# Mutating a nanobody against a DUF7673 domain-containing protein

The nanobody covered a surface built from two stretches of a DUF7673 domain-containing protein from Burkholderiales. One was helical, with small alanines set among glutamines and arginines. The other mixed helix and loop and offered leucine and proline for nonpolar packing.

Target sequence: MLDRPDHRAGLPTPSDEAPMSPDAIEAALTEFDTRSRQATQAGAQAFARLLKLAEERDSGQIPRIARFLAATYNGRAFKFDLFELRAVDIAISDDILCCLDALRWGRADLHTLIPDGDARVRAVIESWGLRWPDGS

Starting binder sequence: QVQLVESGGGLVQAGGSLRLSCAASRSDVIILQIGWYRQAPGKQRELVADILGNTFITYADSVKGRFTIARDNAKNTAYLQMNSLKPEDTAVYYCNANVLLDDFEQLWGQGTQVTVSS

Backbone model:
């Protein structure tokens, strides 16, 4: 009879858990909504910063930002190589990660979170010479 | 140098409607997010509604279905339509905007009293 666990005894087993109460379900849904809303807001700010950089700067890392913006705008038309995250300043990669966090929640397309975002992203795509598929 | 100019508050009977407006003093700035918070006496300021970008809207649960937020980007103006008002909606309503200049800045309006009598 030597199967007693350590001093953290009392750990529950999965079979001992009761179904969630209506109040616990509501709390979980509220937390989910809060997380997704906060991520979407932070992602919009990050996206706006990246877009401004791509519009206003011409340094060697800006084409990587432009490719990212294009991929968020139309992922079927434009691809983003994830290893480019290693080739940009930390502030830029932090903003890209915030954008990805917003994207995974799926609450909105990032460019719709920026006033005039559709036109501004399309202008970046054109100004950096990114090729639209099929002769566009 | 950007200010938020608020209007539209006042006294109304329960069941009535009011429309709040919030306009940026300059049209050449980019407002990422704009909306309203409210504060009743003795309570914490709480989000009522905001709109991020063109279409991402958040409402407090207590106002869903009764209040509608919209923005007119050409005028840098947001509107809060408040229908089916209740005495518990009585508060000072503050416009808030997140504005991109060199970086993001939070701006607050002066506040507009809304009073709903029973």
């Amino acid at each position: 009879m030597l199967d007693r666990p350590d001093h953290r005894a009392g750990l529950p087993t999965p079979s001992d858990e009761a179904p969630m109460s209506p109040d616990a379900i509501e709390a979980a849904l509220t937390e989910f909504d809060t997380r997704s809303r906060q991520a979407t807001q932070a992602g919009a700010q990050a996206f706006a910063r990246l877009l401004k950089l791509a519009e206003e700067r011409d340094s060697g890392q800006i084409p990587r930002i432009a490719r990212f913006l294009a991929a968020t705008y139309n992922g079927r038309a434009f691809k983003f190589d994830l290893f480019e995250l290693r080739a940009v300043d930390i502030a830029i990669s932090d903003d890209i990660l915030c954008c990805l966090d917003a994207l995974r929640w799926g609450r909105a397309d990032l460019h719709t979170l920026i006033p005039d975002g559709d036109a501004r992203v399309r202008a970046v795509i054109e100004s950096w010479g990114l090729r639209w598929p099929d002769g566009s | 140098q950007v200010q938020l100019v608020e209007s539209g508050g006042g006294l109304v009977q329960a069941g009535g409607s009011l429309r709040l407006s919030c306009a940026a003093s300059r049209s050449d700035v980019i407002i990422l997010q704009i909306g309203w918070y409210r504060q009743a006496p003795g309570k914490q300021r709480e989000l009522v509604a905001d709109i991020l970008g063109n279409t991402f809207i958040t409402y407090a649960d207590s106002v869903k279905g009764r209040f509608t937020i919209a923005r007119d980007n050409a005028k840098n103006t947001a509107y809060l339509q408040m229908n089916s008002l209740k005495p518990e909606d009585t508060a000072v309503y503050y416009c808030n905007a997140n504005v991109l200049l060199d970086d993001f800045e939070q701006l607050w309006g002066q506040g507009t009293q809304v009073t709903v009598s029973s």

Numbering is sequential along each chain, with no antibody scheme applied. In the binder's CDR1, I30 lay against target P115, and L32 against A44 and Q45. In CDR2, L52 covered target T40, Q41, A44 and L113, F56 spanned R37, T40, R107 and L113, and T58 met R37. In CDR3, F104 rested on target Q45, A48 and R49.

All structures and outcomes here were computed, and none was measured at the bench. Each variant was made from the parent, the best design at that point, and compared with it.

## 1. F56Y

F56Y was annotated as affinity-reducing in the prediction. This CDR2 ring kept target T40, R107 and L113 but lost R37, suggesting that the added hydroxyl shifted how it sat.

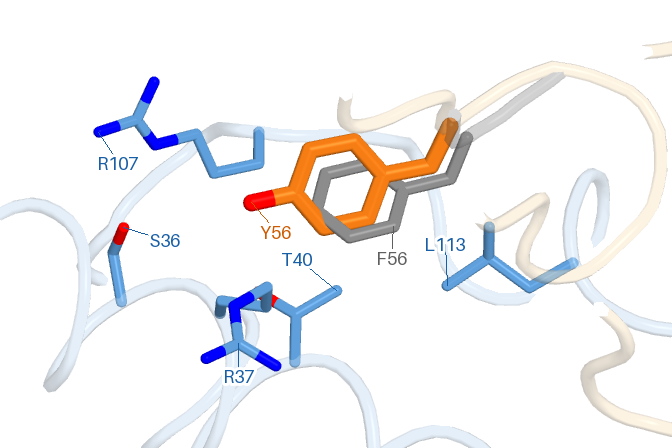
F56Y, with the old side chain in gray, the new one in orange, and target S36, R37, T40, R107 and L113 in blue. These views use one predicted model apiece and draw its polar contacts as dashes; a bond that most other predictions lack is treated as absent in the text.

## 2. D103G

The binder bearing D103G was predicted to underperform the parent by far. D103 in CDR3 had only grazed target R49, yet the variant could not be placed reliably. Glycine may have loosened the loop or removed a useful attraction to the arginine.

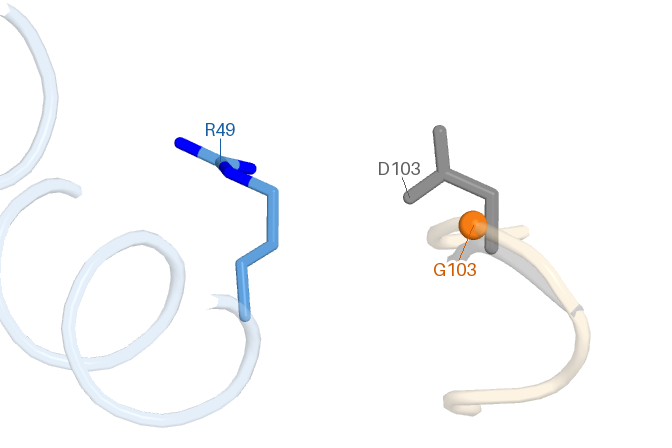
D103G beside target R49.

## 3. F104Y

On this prediction, F104Y would make binding much weaker. The CDR3 phenylalanine had lain along target Q45, A48 and R49, and tyrosine gave no dependable pose. A hydroxyl can be costly to bury, though the contacts did not establish the cause.

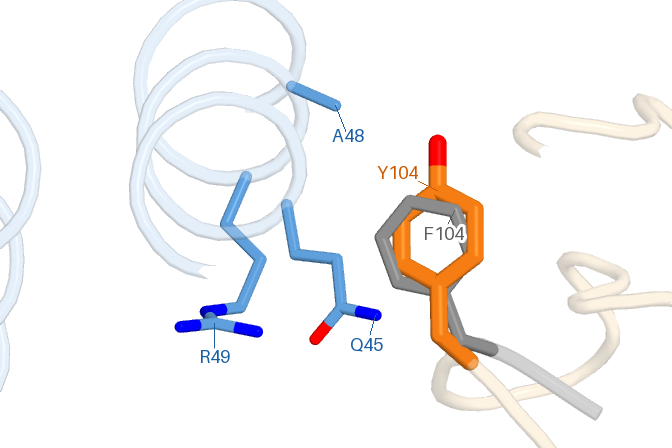
F104Y with target Q45, A48 and R49.

## 4. I30T+F104Y

I30T+F104Y was a predicted loss for binding. T30 in CDR1 retained the contact with target P115. Binder Y104 kept target Q45 and R49 and hydrogen-bonded to the Q45 backbone, but left A48, perhaps a poor trade. The contacts did not explain why the pair suffered less than F104Y alone.

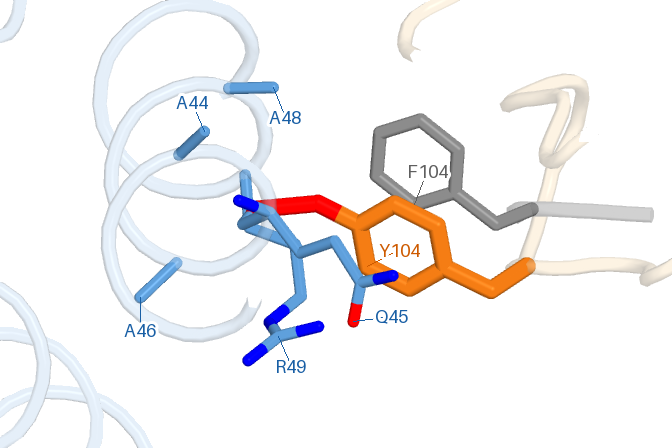
F104Y with target A44, Q45, A46, A48 and R49.

## 5. L52E+T55G

Much weaker binding was computed for L52E+T55G. In CDR2, L52 had covered target T40, Q41, A44 and L113, while T55 just brushed T112. No credible pose remained, which could reflect a buried charge, a more flexible loop or both.

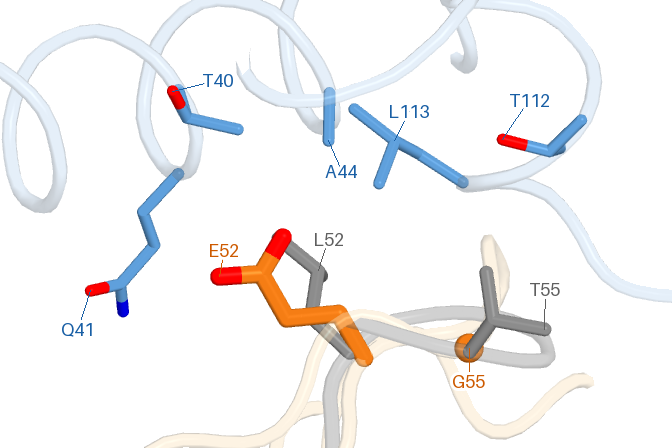
L52E+T55G laid onto the parent's pose, with target T40, Q41, A44, T112 and L113.

## 6. L32T+F56T

With L32T+F56T, modelled binding came out far weaker than for the parent. Binder L32 had met target A44 and Q45, and binder F56 had bridged both stretches of the site. The variant had no reliable placement. The smaller, more polar threonines probably covered too little surface, but their effects could not be separated.

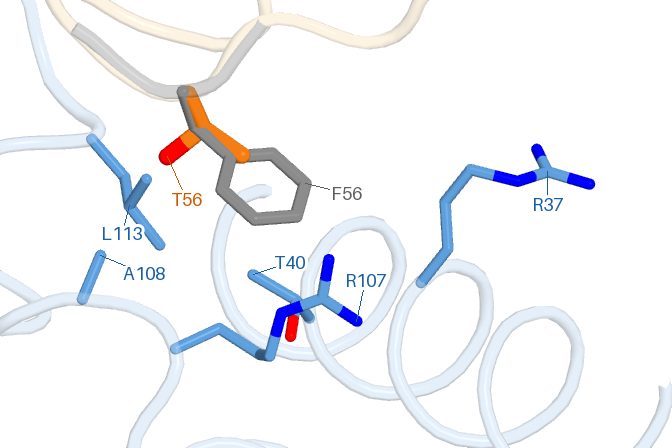
F56T laid onto the parent's pose, with target R37, T40, R107 and L113.

## 7. F56L

The predicted annotation for F56L was affinity-neutral, so the parent stayed. Leucine kept target R107 and L113 but gave up R37 and T40. Binder L52 also lost target A44, while binder N98 gained a hydrogen bond to target Q45 that may have offset the reduced packing.

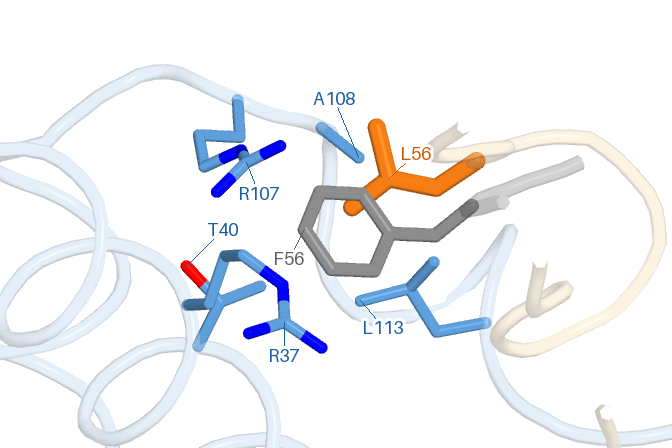
F56L with target R37, T40, R107 and L113.

## 8. L32D

The binder bearing L32D fell far below the parent in the prediction. The CDR1 leucine had sat against target A44 and Q45, and aspartate left the pose uncertain. An alanine methyl offers a carboxylate nothing in exchange for lost water, a likely source of the penalty.

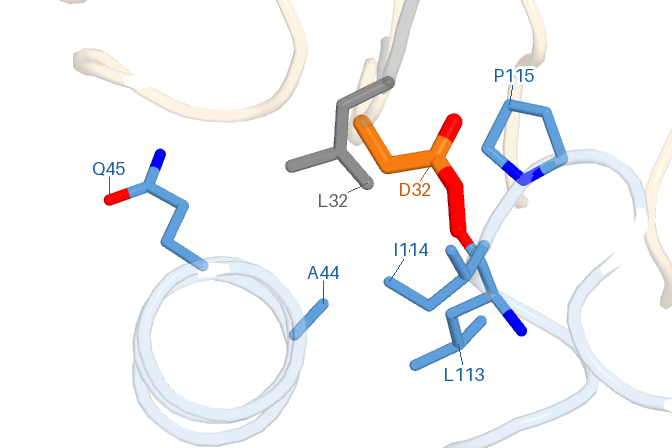
L32D with target A44, Q45, L113, I114 and P115.

## 9. F56Q+F104D

On this prediction, F56Q+F104D would greatly weaken binding. The CDR2 ring over target L113 and the CDR3 ring over target A48 both gave way to polar groups, and no convincing complex formed. Lost nonpolar packing was a plausible cause, with neither mutation singled out.

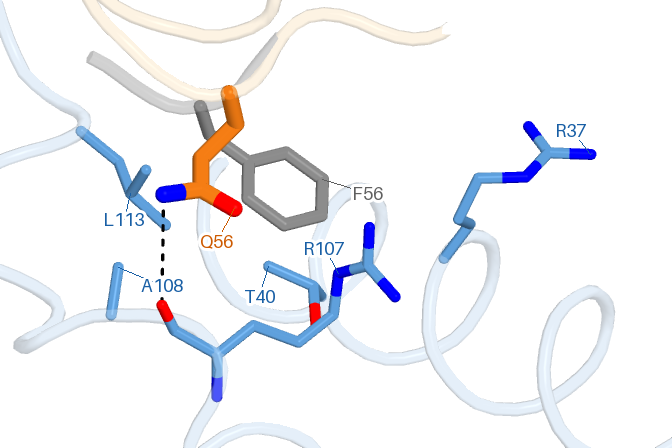
F56Q with target R37, T40, R107 and L113.

## 10. L52E

L52E was a large predicted loss for binding. The pose became unreliable even without T55G. Binder L52 had lain over target A44 and L113, nonpolar neighbours that probably suited a charged side chain poorly.

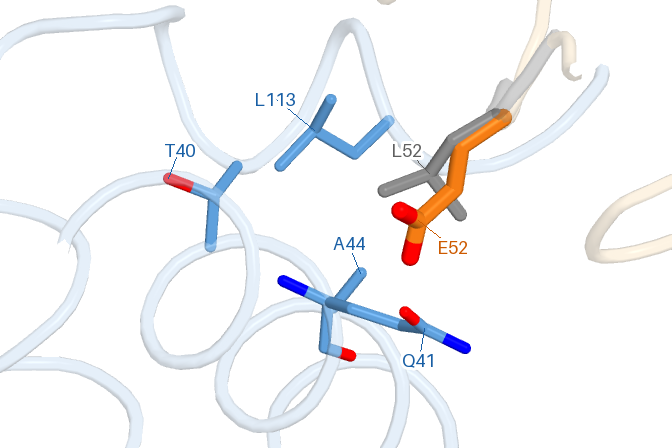
L52E laid onto the parent's pose, with target T40, Q41, A44 and L113.

## 11. N54D

Tighter binding was computed for N54D, which became the parent. N54 in CDR2 had only skimmed target T112, I114 and P115. D54 packed against P115, made a backbone-to-backbone hydrogen bond with T112 and hydrogen-bonded to the backbone of target D116. The binder's framework N73 also gained packing and a hydrogen bond with D116. Together these apparently outweighed the repulsion between the nearby aspartates.

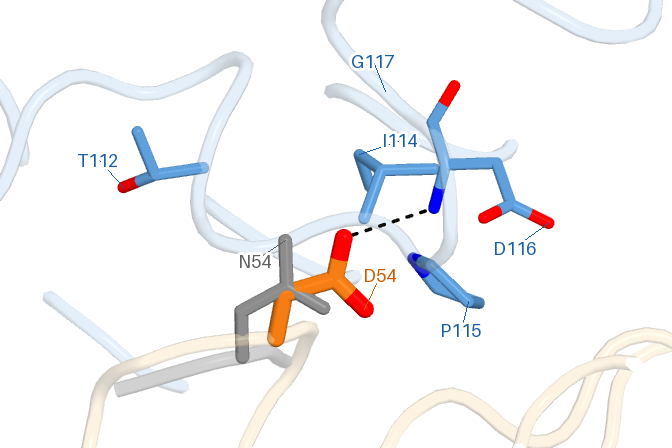
N54D with target T112, I114, P115, D116 and G117.

## 12. I31R+G53D

With I31R+G53D, predicted binding came out far weaker than for the N54D parent. I31 in CDR1 had lightly touched target P115, and G53 in CDR2 had skirted T112 through P115. The variant could not be positioned with confidence, perhaps because one or both larger, charged side chains crowded this stretch.

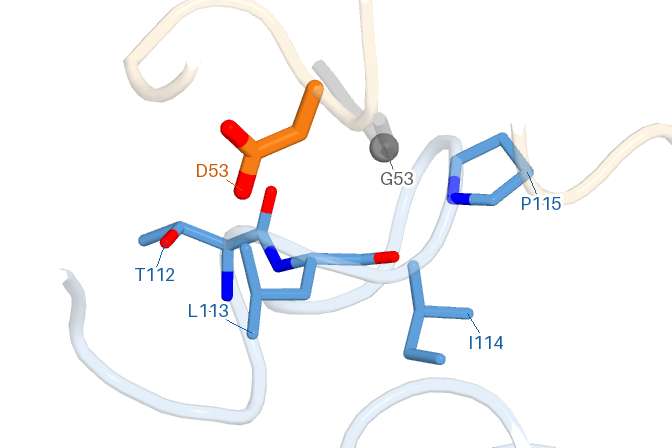
G53D laid onto the parent's pose, with target T112, L113, I114 and P115.

## 13. F104N

F104N was annotated as strongly affinity-reducing in the prediction. This CDR3 position moved from target Q45 and A48 to L113. Binder L52 lost target T40, and binder D54 lost its T112 bond and P115 packing. The rearrangement suggested that the ring had helped orient the whole nanobody.

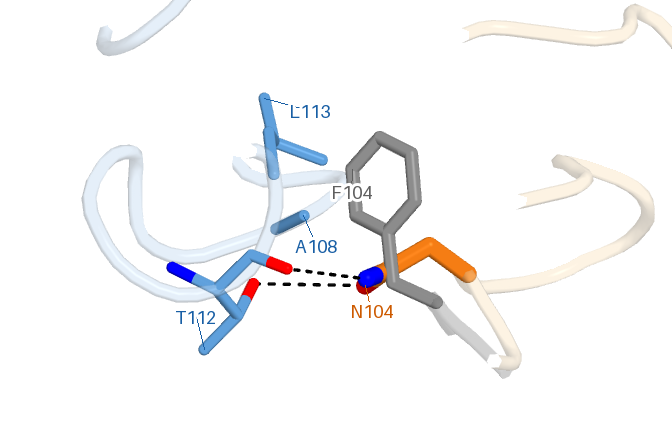
F104N, with the parent laid onto the new pose, near target A108, T112 and L113.

## 14. F56L

The binder bearing F56L was predicted to underperform the N54D parent. Phenylalanine had reached target T40, R107 and L113, whereas leucine held only L113, although binder N98 again bonded to target Q45. Leucine had kept R107 in variant 7, which may explain why it was neutral there.

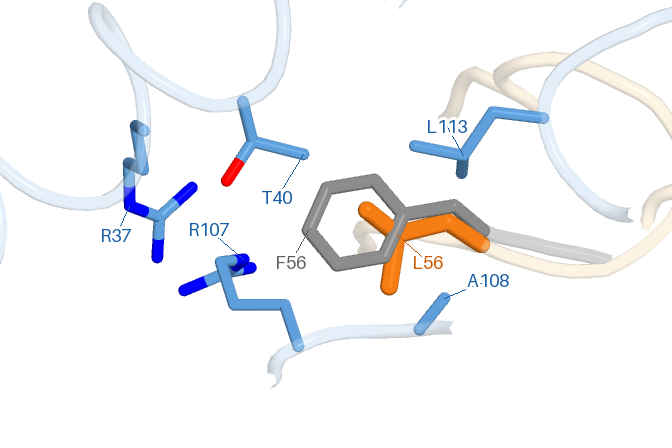
F56L near target R37, T40, R107 and L113.

## 15. L52K

On this prediction, L52K would make binding much weaker. Leucine's packing against target T40, Q41, A44 and L113 gave way to an uncertain pose. Since glutamate had fared similarly, this patch seemed to resist charge of either sign.

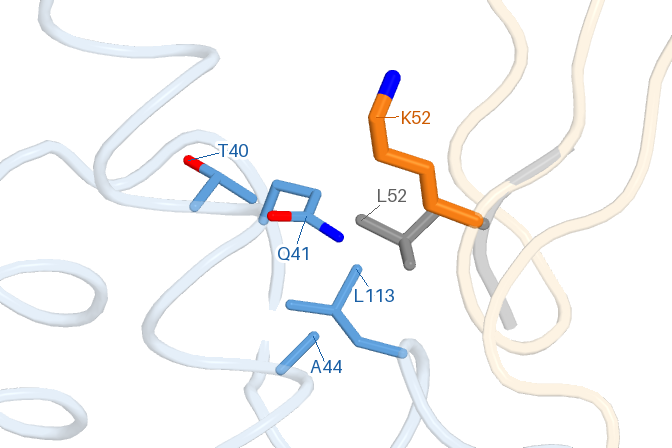
L52K laid onto the parent's pose, with target T40, Q41, A44 and L113.

## 16. F56L+N98Q

F56L+N98Q was a predicted gain for binding, and both mutations joined N54D in the parent. L56 again kept only target L113. In CDR3, N98 had hardly reached target Q41 and Q45, while Q98 hydrogen-bonded to Q45. Binder T55 gained packing against target T112, and binder L52 lost T40.

Comparison with variant 14 credited the gain to N98Q, at least alongside L56. Asparagine had also bonded to Q45 there, so the longer glutamine may have supplied better geometry.

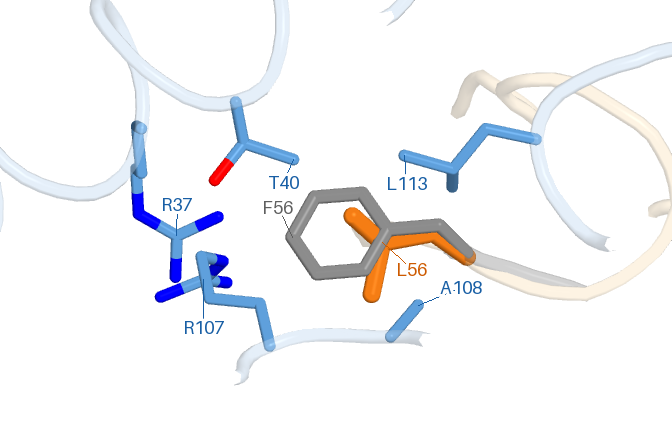
F56L beside target R37, T40, R107 and L113.

## 17. F104W

Much weaker binding was computed for F104W. Tryptophan retained target Q45 and A48 and added a hydrogen bond to the Q45 backbone, but its CDR3 neighbour L100 lost contact with A48. The larger ring may have displaced that leucine.

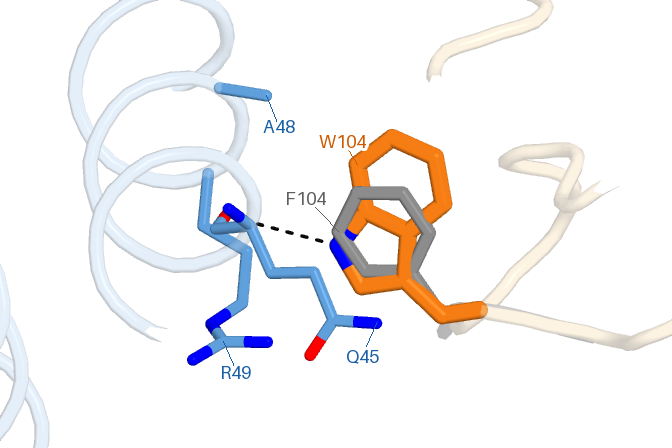
F104W with target Q45, A48 and R49.

## 18. I31V

With I31V, predicted binding came out stronger than for the parent, and the mutation was kept. Both side chains at this CDR1 position only grazed target P115, but the binder's framework R71 now packed against that proline. Trimming the side chain may have let its surroundings settle closer.

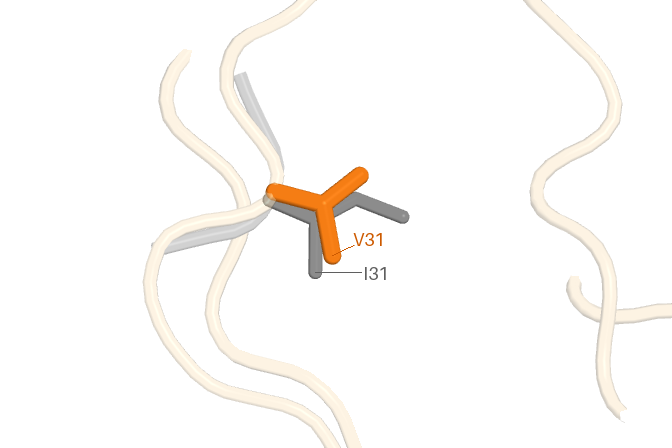
I31V, with no target residue close enough to be drawn.

## The final design

The best design carried I31V+N54D+F56L+N98Q. It was predicted to bind far better than the starting nanobody, with a confidently modelled interface.

Final binder sequence: QVQLVESGGGLVQAGGSLRLSCAASRSDVIVLQIGWYRQAPGKQRELVADILGDTLITYADSVKGRFTIARDNAKNTAYLQMNSLKPEDTAVYYCNAQVLLDDFEQLWGQGTQVTVSS

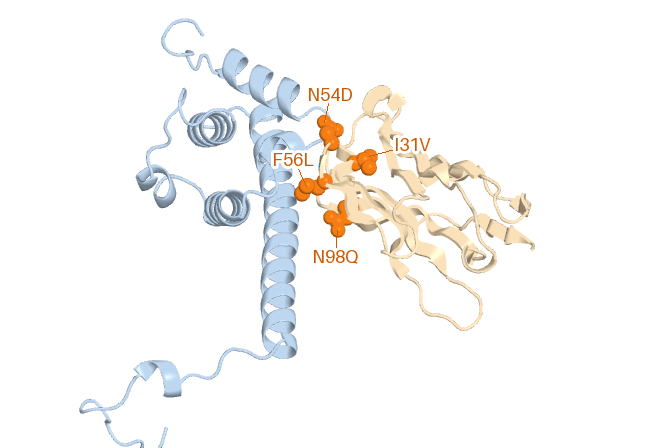
The final complex, with the target in pale blue, the binder in pale orange and the side chains of I31V+N54D+F56L+N98Q as orange spheres.

## What this target wants from a binder

The predictions favored nonpolar side chains over target A44, L113 and A48, supplied by binder L32, L52 and F104, with L100 alongside. Position 104 appeared especially selective, since every variant that replaced its phenylalanine did worse, even with an added hydrogen bond. Position 56 took phenylalanine or, depending on context, leucine, which did best paired with Q98.

Around this core, the favored design made hydrogen bonds from binder Q33 to target Q41, Q98 to Q45, and the L101 backbone to K52. Binder D54, T55 and N73 bonded to the target stretch from T112 to D116, while binder I30 and R71 packed against P115, and valine was preferred to isoleucine at position 31.

The predictions argued against aspartate at binder position 32, either charge at 52, tyrosine at 56 and glycine at 103. Charges at 31 and 53, and threonine or glutamine at 56, also looked unfavorable, although these were tried only in pairs of mutations.